Q: The target is alkaline shock protein: MEIEIAKTVLYDIACTALDRVEGLEVANAPIKVGEVLKGNNRSARRPKALKVTREGDSVTFDIGVNVEYGRNLVTLSQSVQRTITENVELMTGLKVRSVNVSVQGLNLPKGA

The starting design is a 63-residue minibinder: MLRYEFMMKGNTPILAFEYDGKVYGVEKDLNSGKIRLLSKEDFKKLPKDVKDEFKRAIREYMQ

In silico complex, binder last:
């Protein structure tokens, strides 16, 4: 079979899986300085802070998240890694080489 | 107050911050629980109050 799994499919699988993890959200990617300084809004949509790198039959994810204050960051990051790895490998058959999680922000509890 | 960045690179948690244009931080070995400075030489040059604040952040975010 010659079906090639596109990075956009991998991106969508990861985002959908992460919607089910409580206590976090995938962050929006930082606006690149050059694009903002040019004064252009090129898209109404902002991309998620999620990068898929494919190397043969292996994939690496780099994911930025915002996390609720008070959560254990190590444990929550491991949940992200587990959720991504399990769903991507199940749905695509590719190997997940690594999932790298960056906590880009902490969301304060309401009334804090 | 320092802005900290927490990262999980593979199986290695990292806590880092920028001070005076340089990046400092620690990583934790999840197997042993040991915490290692990314650069001991650079860390020694930091003011005491910055070091103390970072040690508190390690206790808060790396456990």
């Amino acid at each position: 079979m010659e079906i090639e799994i596109a990075k956009t499919v991998l991106y969508d699988i990861a985002c959908t899986a992460l919607d089910r993890v409580e206590g976090l959200e995938v962050a929006n990617a930082p606006i690149k300085v050059g694009e903002v300084l040019k004064g252009n809004n090129r898209s109404a949509r902002r991309p998620k802070a999620l990068k898929v790198t494919r190397e043969g039959d292996s994939v690496t994810f780099d994911i930025g998240v915002n996390v609720e204050y008070g959560r254990n960051l190590v444990t929550l990051s491991q949940s992200v890694q587990r959720t991504i790895t399990e769903n991507v490998e199940l749905m695509t058959g590719l190997k997940v080489r690594s999932v790298n999680v960056s906590v880009q922000g902490l969301n304060l509890p309401k009334g804090a | 107050m320092l802005r900290y960045e927490f990262m999980m690179k593979g199986n290695t948690p990292i806590l880092a911050f920028e001070y005076d244009g340089k990046v400092y931080g620690v990583e934790k070995d999840l197997n042993s629980g040991k915490i290692r400075l990314l650069s001991k030489e650079d860390f020694k040059k930091l003011p005491k109050d910055v070091k103390d604040e970072f040690k508190r952040a390690i206790r808060e975010y790396m456990q």

How does it sit on the target?

A: All structures and binding effects here are computed, and only experiments could confirm them. The binder's first strand pairs with a target strand, through backbone hydrogen bonds from Phe6 to target Val103 and from Met8 to target Val101. Both side chains also rest against a target helix, as do binder Pro13 and, from the binder's second helix, Tyr61.

Q: Take that as the parent sequence. Binder Glu5 hydrogen-bonds to target Ser102, Phe6 lies against target Leu73, Val74 and Val103, Leu30 grazes the target helix, and Tyr61 meets target Leu73. Does Glu5→Arg + Phe6→Met + Leu30→Phe + Tyr61→Thr help or hurt?

A: It is predicted to hurt badly. No reliable bound arrangement emerges. Removing both aromatic rings from target Leu73 is a plausible cause, though no replacement is isolated.

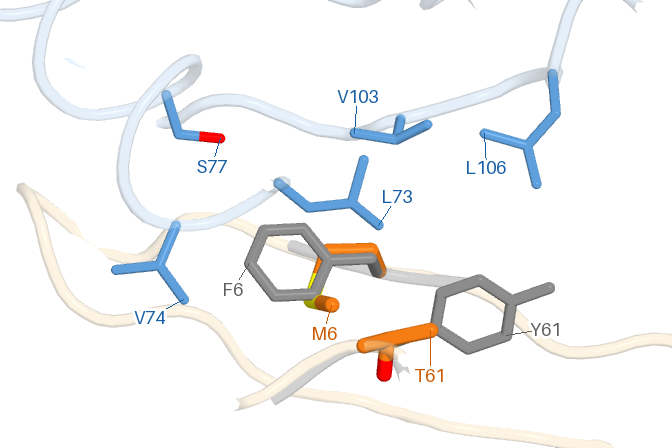
Phe6→Met and Tyr61→Thr are overlaid on the parent's pose near target Leu73, Val74 and Val103, with old side chains gray, new ones orange and target residues blue. These views use one predicted model apiece and draw its polar contacts as dashes; the discussion ignores those that don't recur across predictions.

Q: Binder Met8 lies against target Ser77 and Gln78. Is Glu5→Pro + Met8→Arg + Leu30→Phe + Tyr61→Lys predicted to be the better binder?

A: No, predicted far worse, and its placement is uncertain. Proline may distort the pairing strand, while arginine and lysine bring charge to sites where neutral side chains fit.

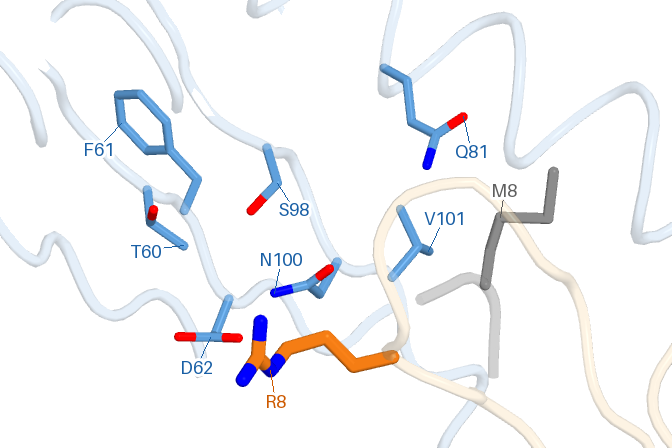
Met8→Arg is overlaid on the parent's pose near target Gln81, Asn100 and Val101.

Q: Binder Lys28 has no lasting target contact, and Glu60 only brushes target Tyr69. Does Met8→Leu + Lys28→Tyr + Glu60→Ile + Tyr61→Asn make it bind better?

A: No, it is expected to bind worse. Leu8 keeps methionine's contacts and adds target Gln81, and Asn61 still reaches target Leu73. The small, polar asparagine may cover that leucine less well than a ring does.

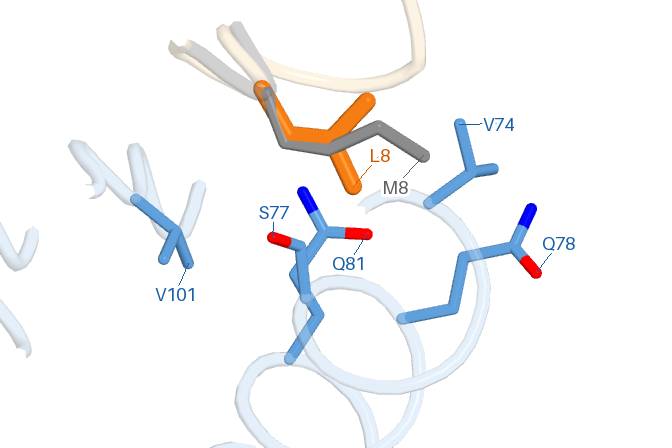
Met8→Leu is shown with target Ser77, Gln78 and Gln81.

Q: Would Glu5→Asn alone, at the strand position that hydrogen-bonds to target Ser102, count as affinity-maturing?

A: Yes, predicted affinity rises, and this mutant becomes the parent sequence. Asn5 gives up that bond and finds no consistent partner, so the contacts don't explain the gain.

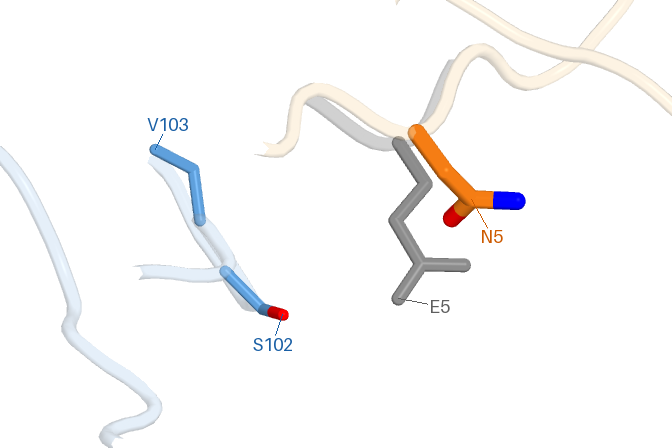
Glu5→Asn is shown with target Ser102 and Val103.

Q: Can you tell me whether Glu60→Ile alone, in the second helix just within reach of target Tyr69, improves or worsens binding?

A: Neither; it looks neutral in the prediction and is not kept. Ile60 makes no stable contact, so its hydrophobic surface seems to go unused in this pose.

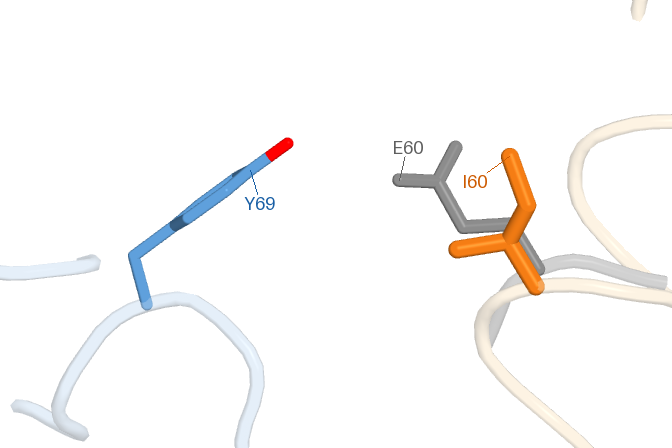
Glu60→Ile is shown with target Tyr69.

Q: Binder Lys55, on the same helix, does not engage the target. Does Lys55→Tyr enhance binding?

A: No, computed binding is essentially unaltered, probably because tyrosine doesn't engage it either. The parent sequence stays.

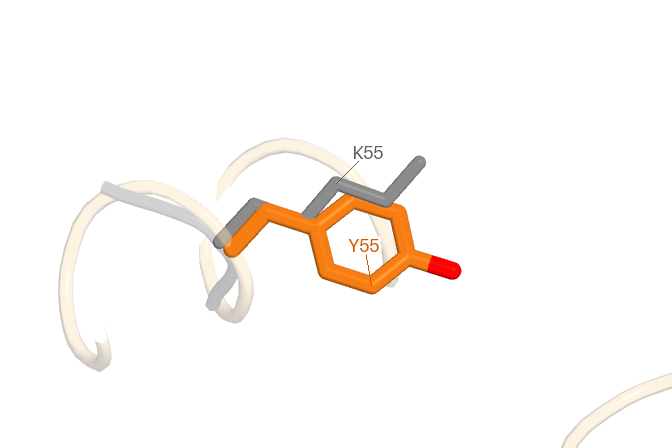
Lys55→Tyr is shown with no target residue close enough to draw.

Q: Binder Pro13 touches target Val74, Tyr61 covers target Leu73, Gln63 has a backbone hydrogen bond with target Asn72, and Asp52 has no regular partner. Does Pro13→Val + Asp52→Glu + Tyr61→Asn + Gln63→Asn help or hurt?

A: It hurts predicted binding, although those contacts survive. Elsewhere, binder Met8 gains target Gln81 and Lys9 gains target Asn100, while Gly10 loses its bond to that asparagine. Loss of the Tyr61 ring is again a suspect.

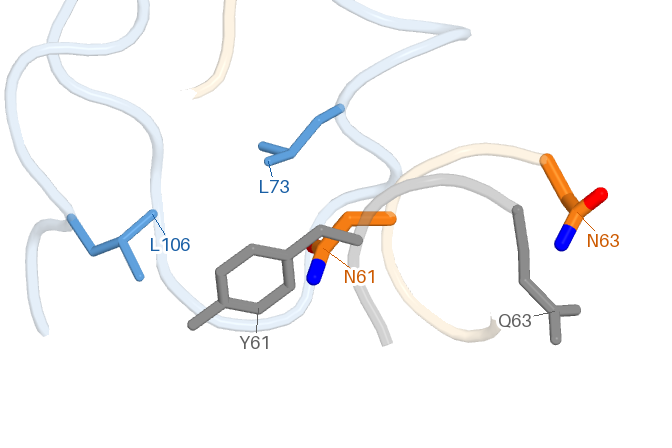
Tyr61→Asn and Gln63→Asn are shown with target Leu73 and Leu106.

Q: Binder Ile14 and Asp42, like Lys55, lie outside the interface, with Glu60 at its fringe. Is Ile14→Thr + Asp42→Glu + Lys55→Tyr + Glu60→Ile predicted to be the better binder?

A: No, predicted worse. None of the new residues holds a target contact. The replacements at 55 and 60 are each neutral alone, which points to the other two or to the combination.

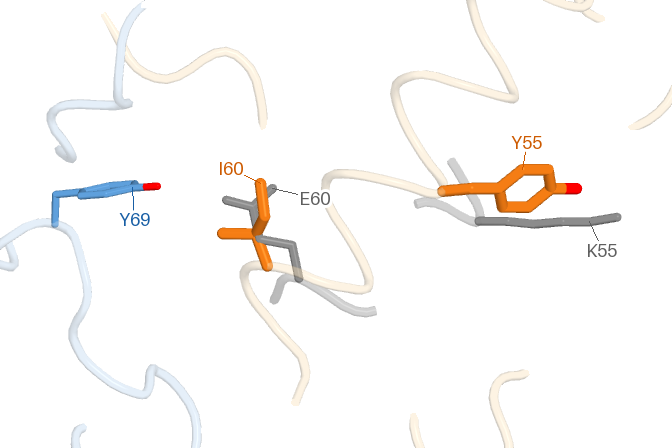
Glu60→Ile and Lys55→Tyr are shown with target Tyr69.

Q: The backbone of binder Gly10, in a loop, hydrogen-bonds to target Gln81 and Asn100, while Asn5, Lys34 and Lys51 lack firm contacts. Does Asn5→Phe + Gly10→Asn + Lys34→Glu + Lys51→Arg make it bind better?

A: No, modelled binding goes down. Asn10 keeps those backbone bonds and the others stay unengaged, so the contacts leave this loss unexplained.

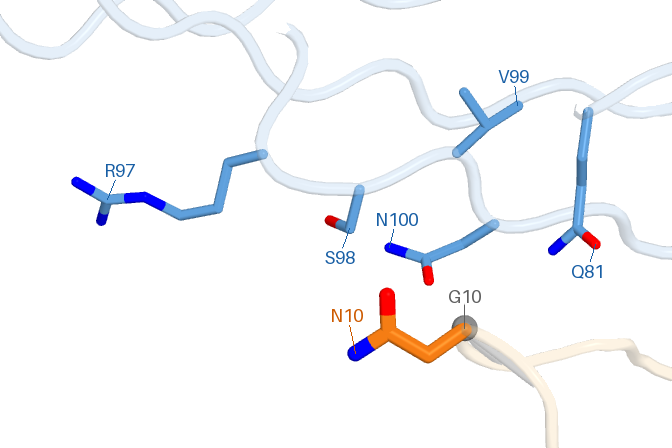
Gly10→Asn is shown with target Gln81, Ser98 and Asn100.

Q: In the current parent sequence, Phe6, Met8 and Leu30 all meet target Val74, with Tyr61 on neighbouring Leu73. Would Phe6→Met + Met8→Ile + Leu30→Phe + Tyr61→Gln be affinity-maturing?

A: No, it sharply erodes predicted affinity, leaving no trustworthy pose. Three replacements remain hydrophobic, so shape may matter as much as greasiness here, though glutamine at 61 could also be responsible.

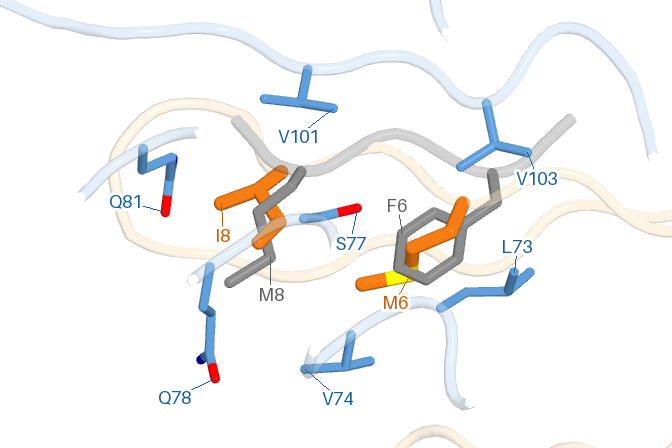
Met8→Ile and Phe6→Met are shown with target Leu73, Val74, Ser77 and Val103.

Q: Phe6→Leu + Met8→Gln + Gly10→Gln + Tyr61→Val alters that cluster and the loop bonded to target Gln81. Does it improve or worsen binding?

A: It worsens predicted binding greatly, and the mutant cannot be placed with confidence. Smaller side chains at 6 and 61 and a polar one at 8 probably leave the target helix poorly covered.

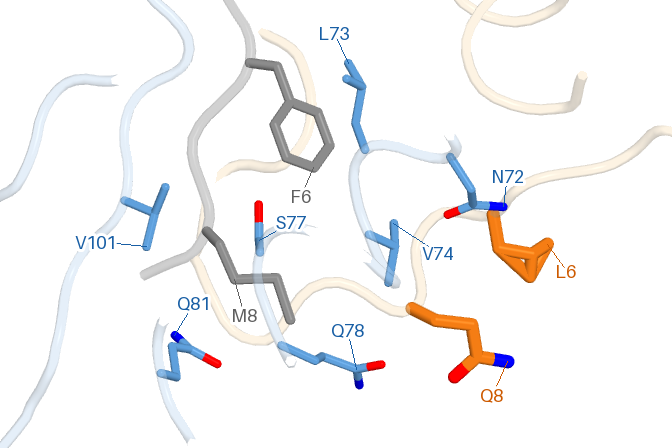
Phe6→Leu and Met8→Gln are overlaid on the parent's pose near target Leu73, Val74 and Ser77.

Q: Binder Gly10 bonds to target Gln81 and Asn100, Pro13 touches target Val74, Glu60 skims target Tyr69, and Ala16 is uninvolved. Does Gly10→Pro + Pro13→Gly + Ala16→Thr + Glu60→Ile enhance binding?

A: Yes, it enhances predicted binding and becomes the parent sequence. The binder shifts on the target. Pro10 trades the loop's bonds for contact with target Ser98, while Gly13 and Thr16 have no lasting contacts. Ile60 now nestles against target Gly70, Leu108, Pro109 and Ala112. Binder Tyr4 forms backbone hydrogen bonds with target Gly105 and Leu106 and leans on that leucine.

Longer strand pairing and the new hydrophobic patch probably explain the gain. Since Glu60→Ile is neutral alone, any benefit from it seems to depend on the accompanying replacements.

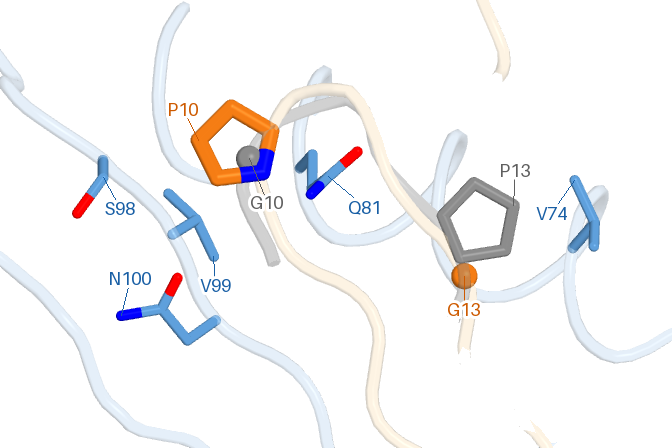
Gly10→Pro and Pro13→Gly are shown with target Val74, Gln81, Ser98 and Asn100.

Q: Thr12→His + Ile14→Thr + Lys34→Val + Lys44→Tyr changes only binder residues outside the interface. Is this mutant predicted to be the better binder?

A: Yes, predicted better, and it becomes the parent sequence. The new residues also stay off the target, so contacts offer no explanation. Threonine and valine suit strands and might support the binder's sheet, but Ile14→Thr also appears in an earlier losing mutant.

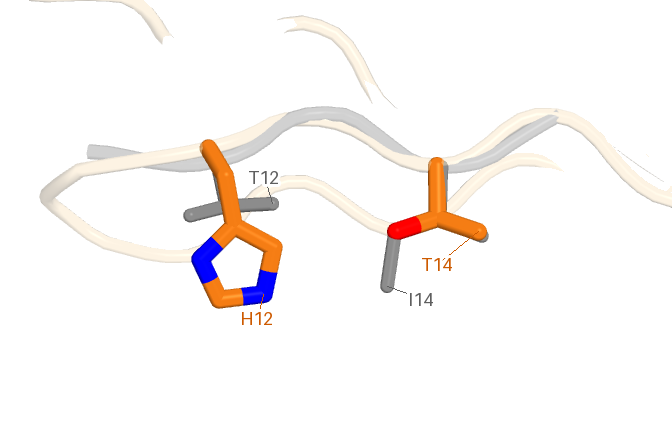
Thr12→His and Ile14→Thr are shown with no target residue within drawing range.

Q: Binder Asn5 now touches target Gln104 and hydrogen-bonds to the backbone of target Gly105. Met7 lies on target Ser102, Met8 on target Val74 and Ser77, and Leu2 grazes target Leu106 and Asn107. Does Leu2→Asp + Asn5→Gln + Met7→Thr + Met8→Ile make it bind better?

A: No, it is predicted to bind far worse, with no dependable pose. Branched side chains may fit poorly where the flexible methionines lie, though the other replacements could contribute.

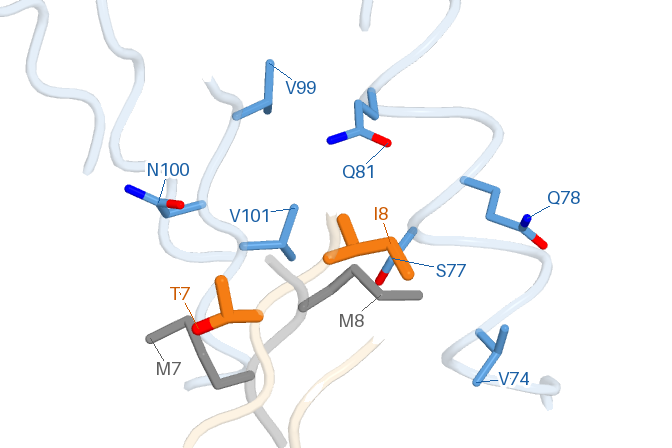
Met8→Ile and Met7→Thr are shown with target Val74, Ser77 and Val101.

Q: Would Leu2→Pro alone, at that lightly touching position before the first strand, be affinity-maturing?

A: No, computed affinity falls steeply. Pro2 holds no contact, binder Arg3 leaves target Gly105, and Tyr4 loses its backbone bonds to target Gly105 and Leu106. Proline's constrained backbone probably pulls this end of the strand out of alignment.

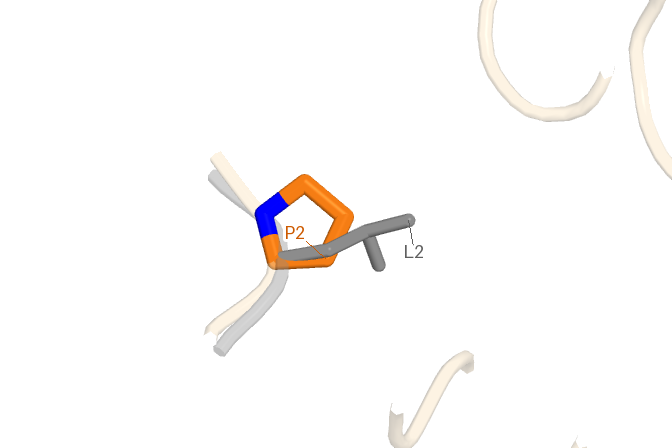
Leu2→Pro is shown with no target residue near enough to include.

Q: Binder Tyr61 rests on target Leu73 and Leu106, shares a backbone bond with Leu73, and hydrogen-bonds to the backbone of target Asn107. Does Tyr61→Phe improve or worsen binding?

A: It worsens predicted binding by a large margin. Phe61 keeps the leucine contacts and adds a backbone bond to target Val74, but the Asn107 bond disappears. So do binder Arg3's contact and Tyr4's strand pairing. Only a hydroxyl is removed, which suggests that it anchors this stretch of the target against the binder.

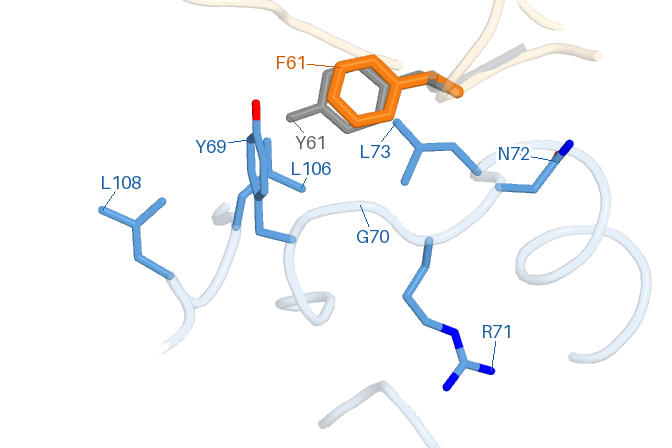
Tyr61→Phe is shown with target Leu73, Leu106 and Leu108.

Q: Binder Tyr4 pairs with the target strand and touches its Leu106 and Leu108, Asn5 meets target Gln104 and Gly105, and His12 and Leu38 are unengaged. Does Tyr4→Phe + Asn5→Pro + His12→Thr + Leu38→Ile help or hurt?

A: It is predicted to hurt severely. Phe4 has no sustained contact, and Pro5 only brushes target Val103. Proline lacks a backbone NH and suits strands poorly, making it a likely but unproven cause.

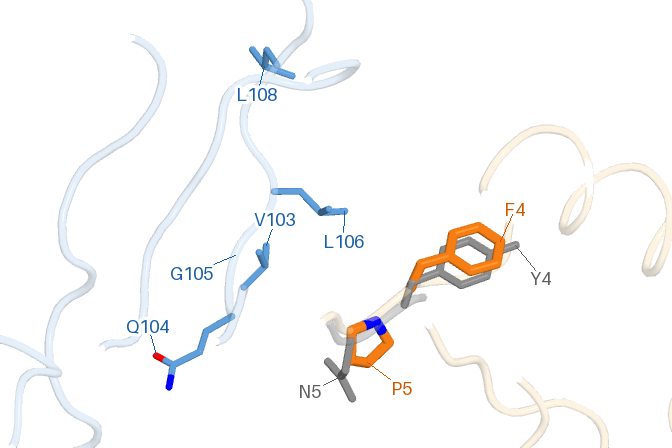
Tyr4→Phe and Asn5→Pro are shown with target Val103, Gln104, Gly105 and Leu106.

Q: Which design comes out best overall?

A: The one carrying Glu5→Asn, then Gly10→Pro + Pro13→Gly + Ala16→Thr + Glu60→Ile, then Thr12→His + Ile14→Thr + Lys34→Val + Lys44→Tyr. It is predicted to bind far better than the start, with a confidently modelled interface.

Its sequence is: MLRYNFMMKPNHGTLTFEYDGKVYGVEKDLNSGVIRLLSKEDFYKLPKDVKDEFKRAIRIYMQ

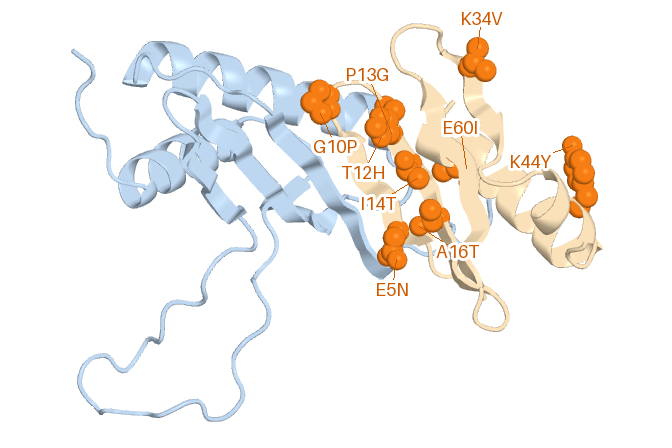
The whole final complex shows the target in pale blue and the binder in pale orange, with side chains that differ from the start as orange spheres.

Q: What does this target want from a binder?

A: The predictions favor a binder strand, residues 4 to 8, paired along target Val101 to Leu106. They favor Tyr4 against target Leu106 and Leu108, a small neutral amide at 5, aromatic Phe6 over target Leu73, Val74 and Val103, and flexible methionines at 7 and 8. Positions 4, 6, 7 and 8 change only alongside others, so their individual needs are less certain.

On the binder's second helix, they favor tyrosine at 61, with its ring on target Leu73 and Leu106 and its hydroxyl available to the backbone of target Asn107. Hydrophobic Ile60 suits target Gly70 and Pro109 in the shifted pose that comes with binder Pro10, Gly13 and Thr16. They argue against proline at binder positions 2 or 5, against reshaping the Phe6 and Met8 cluster, and against replacing Tyr61, even with phenylalanine.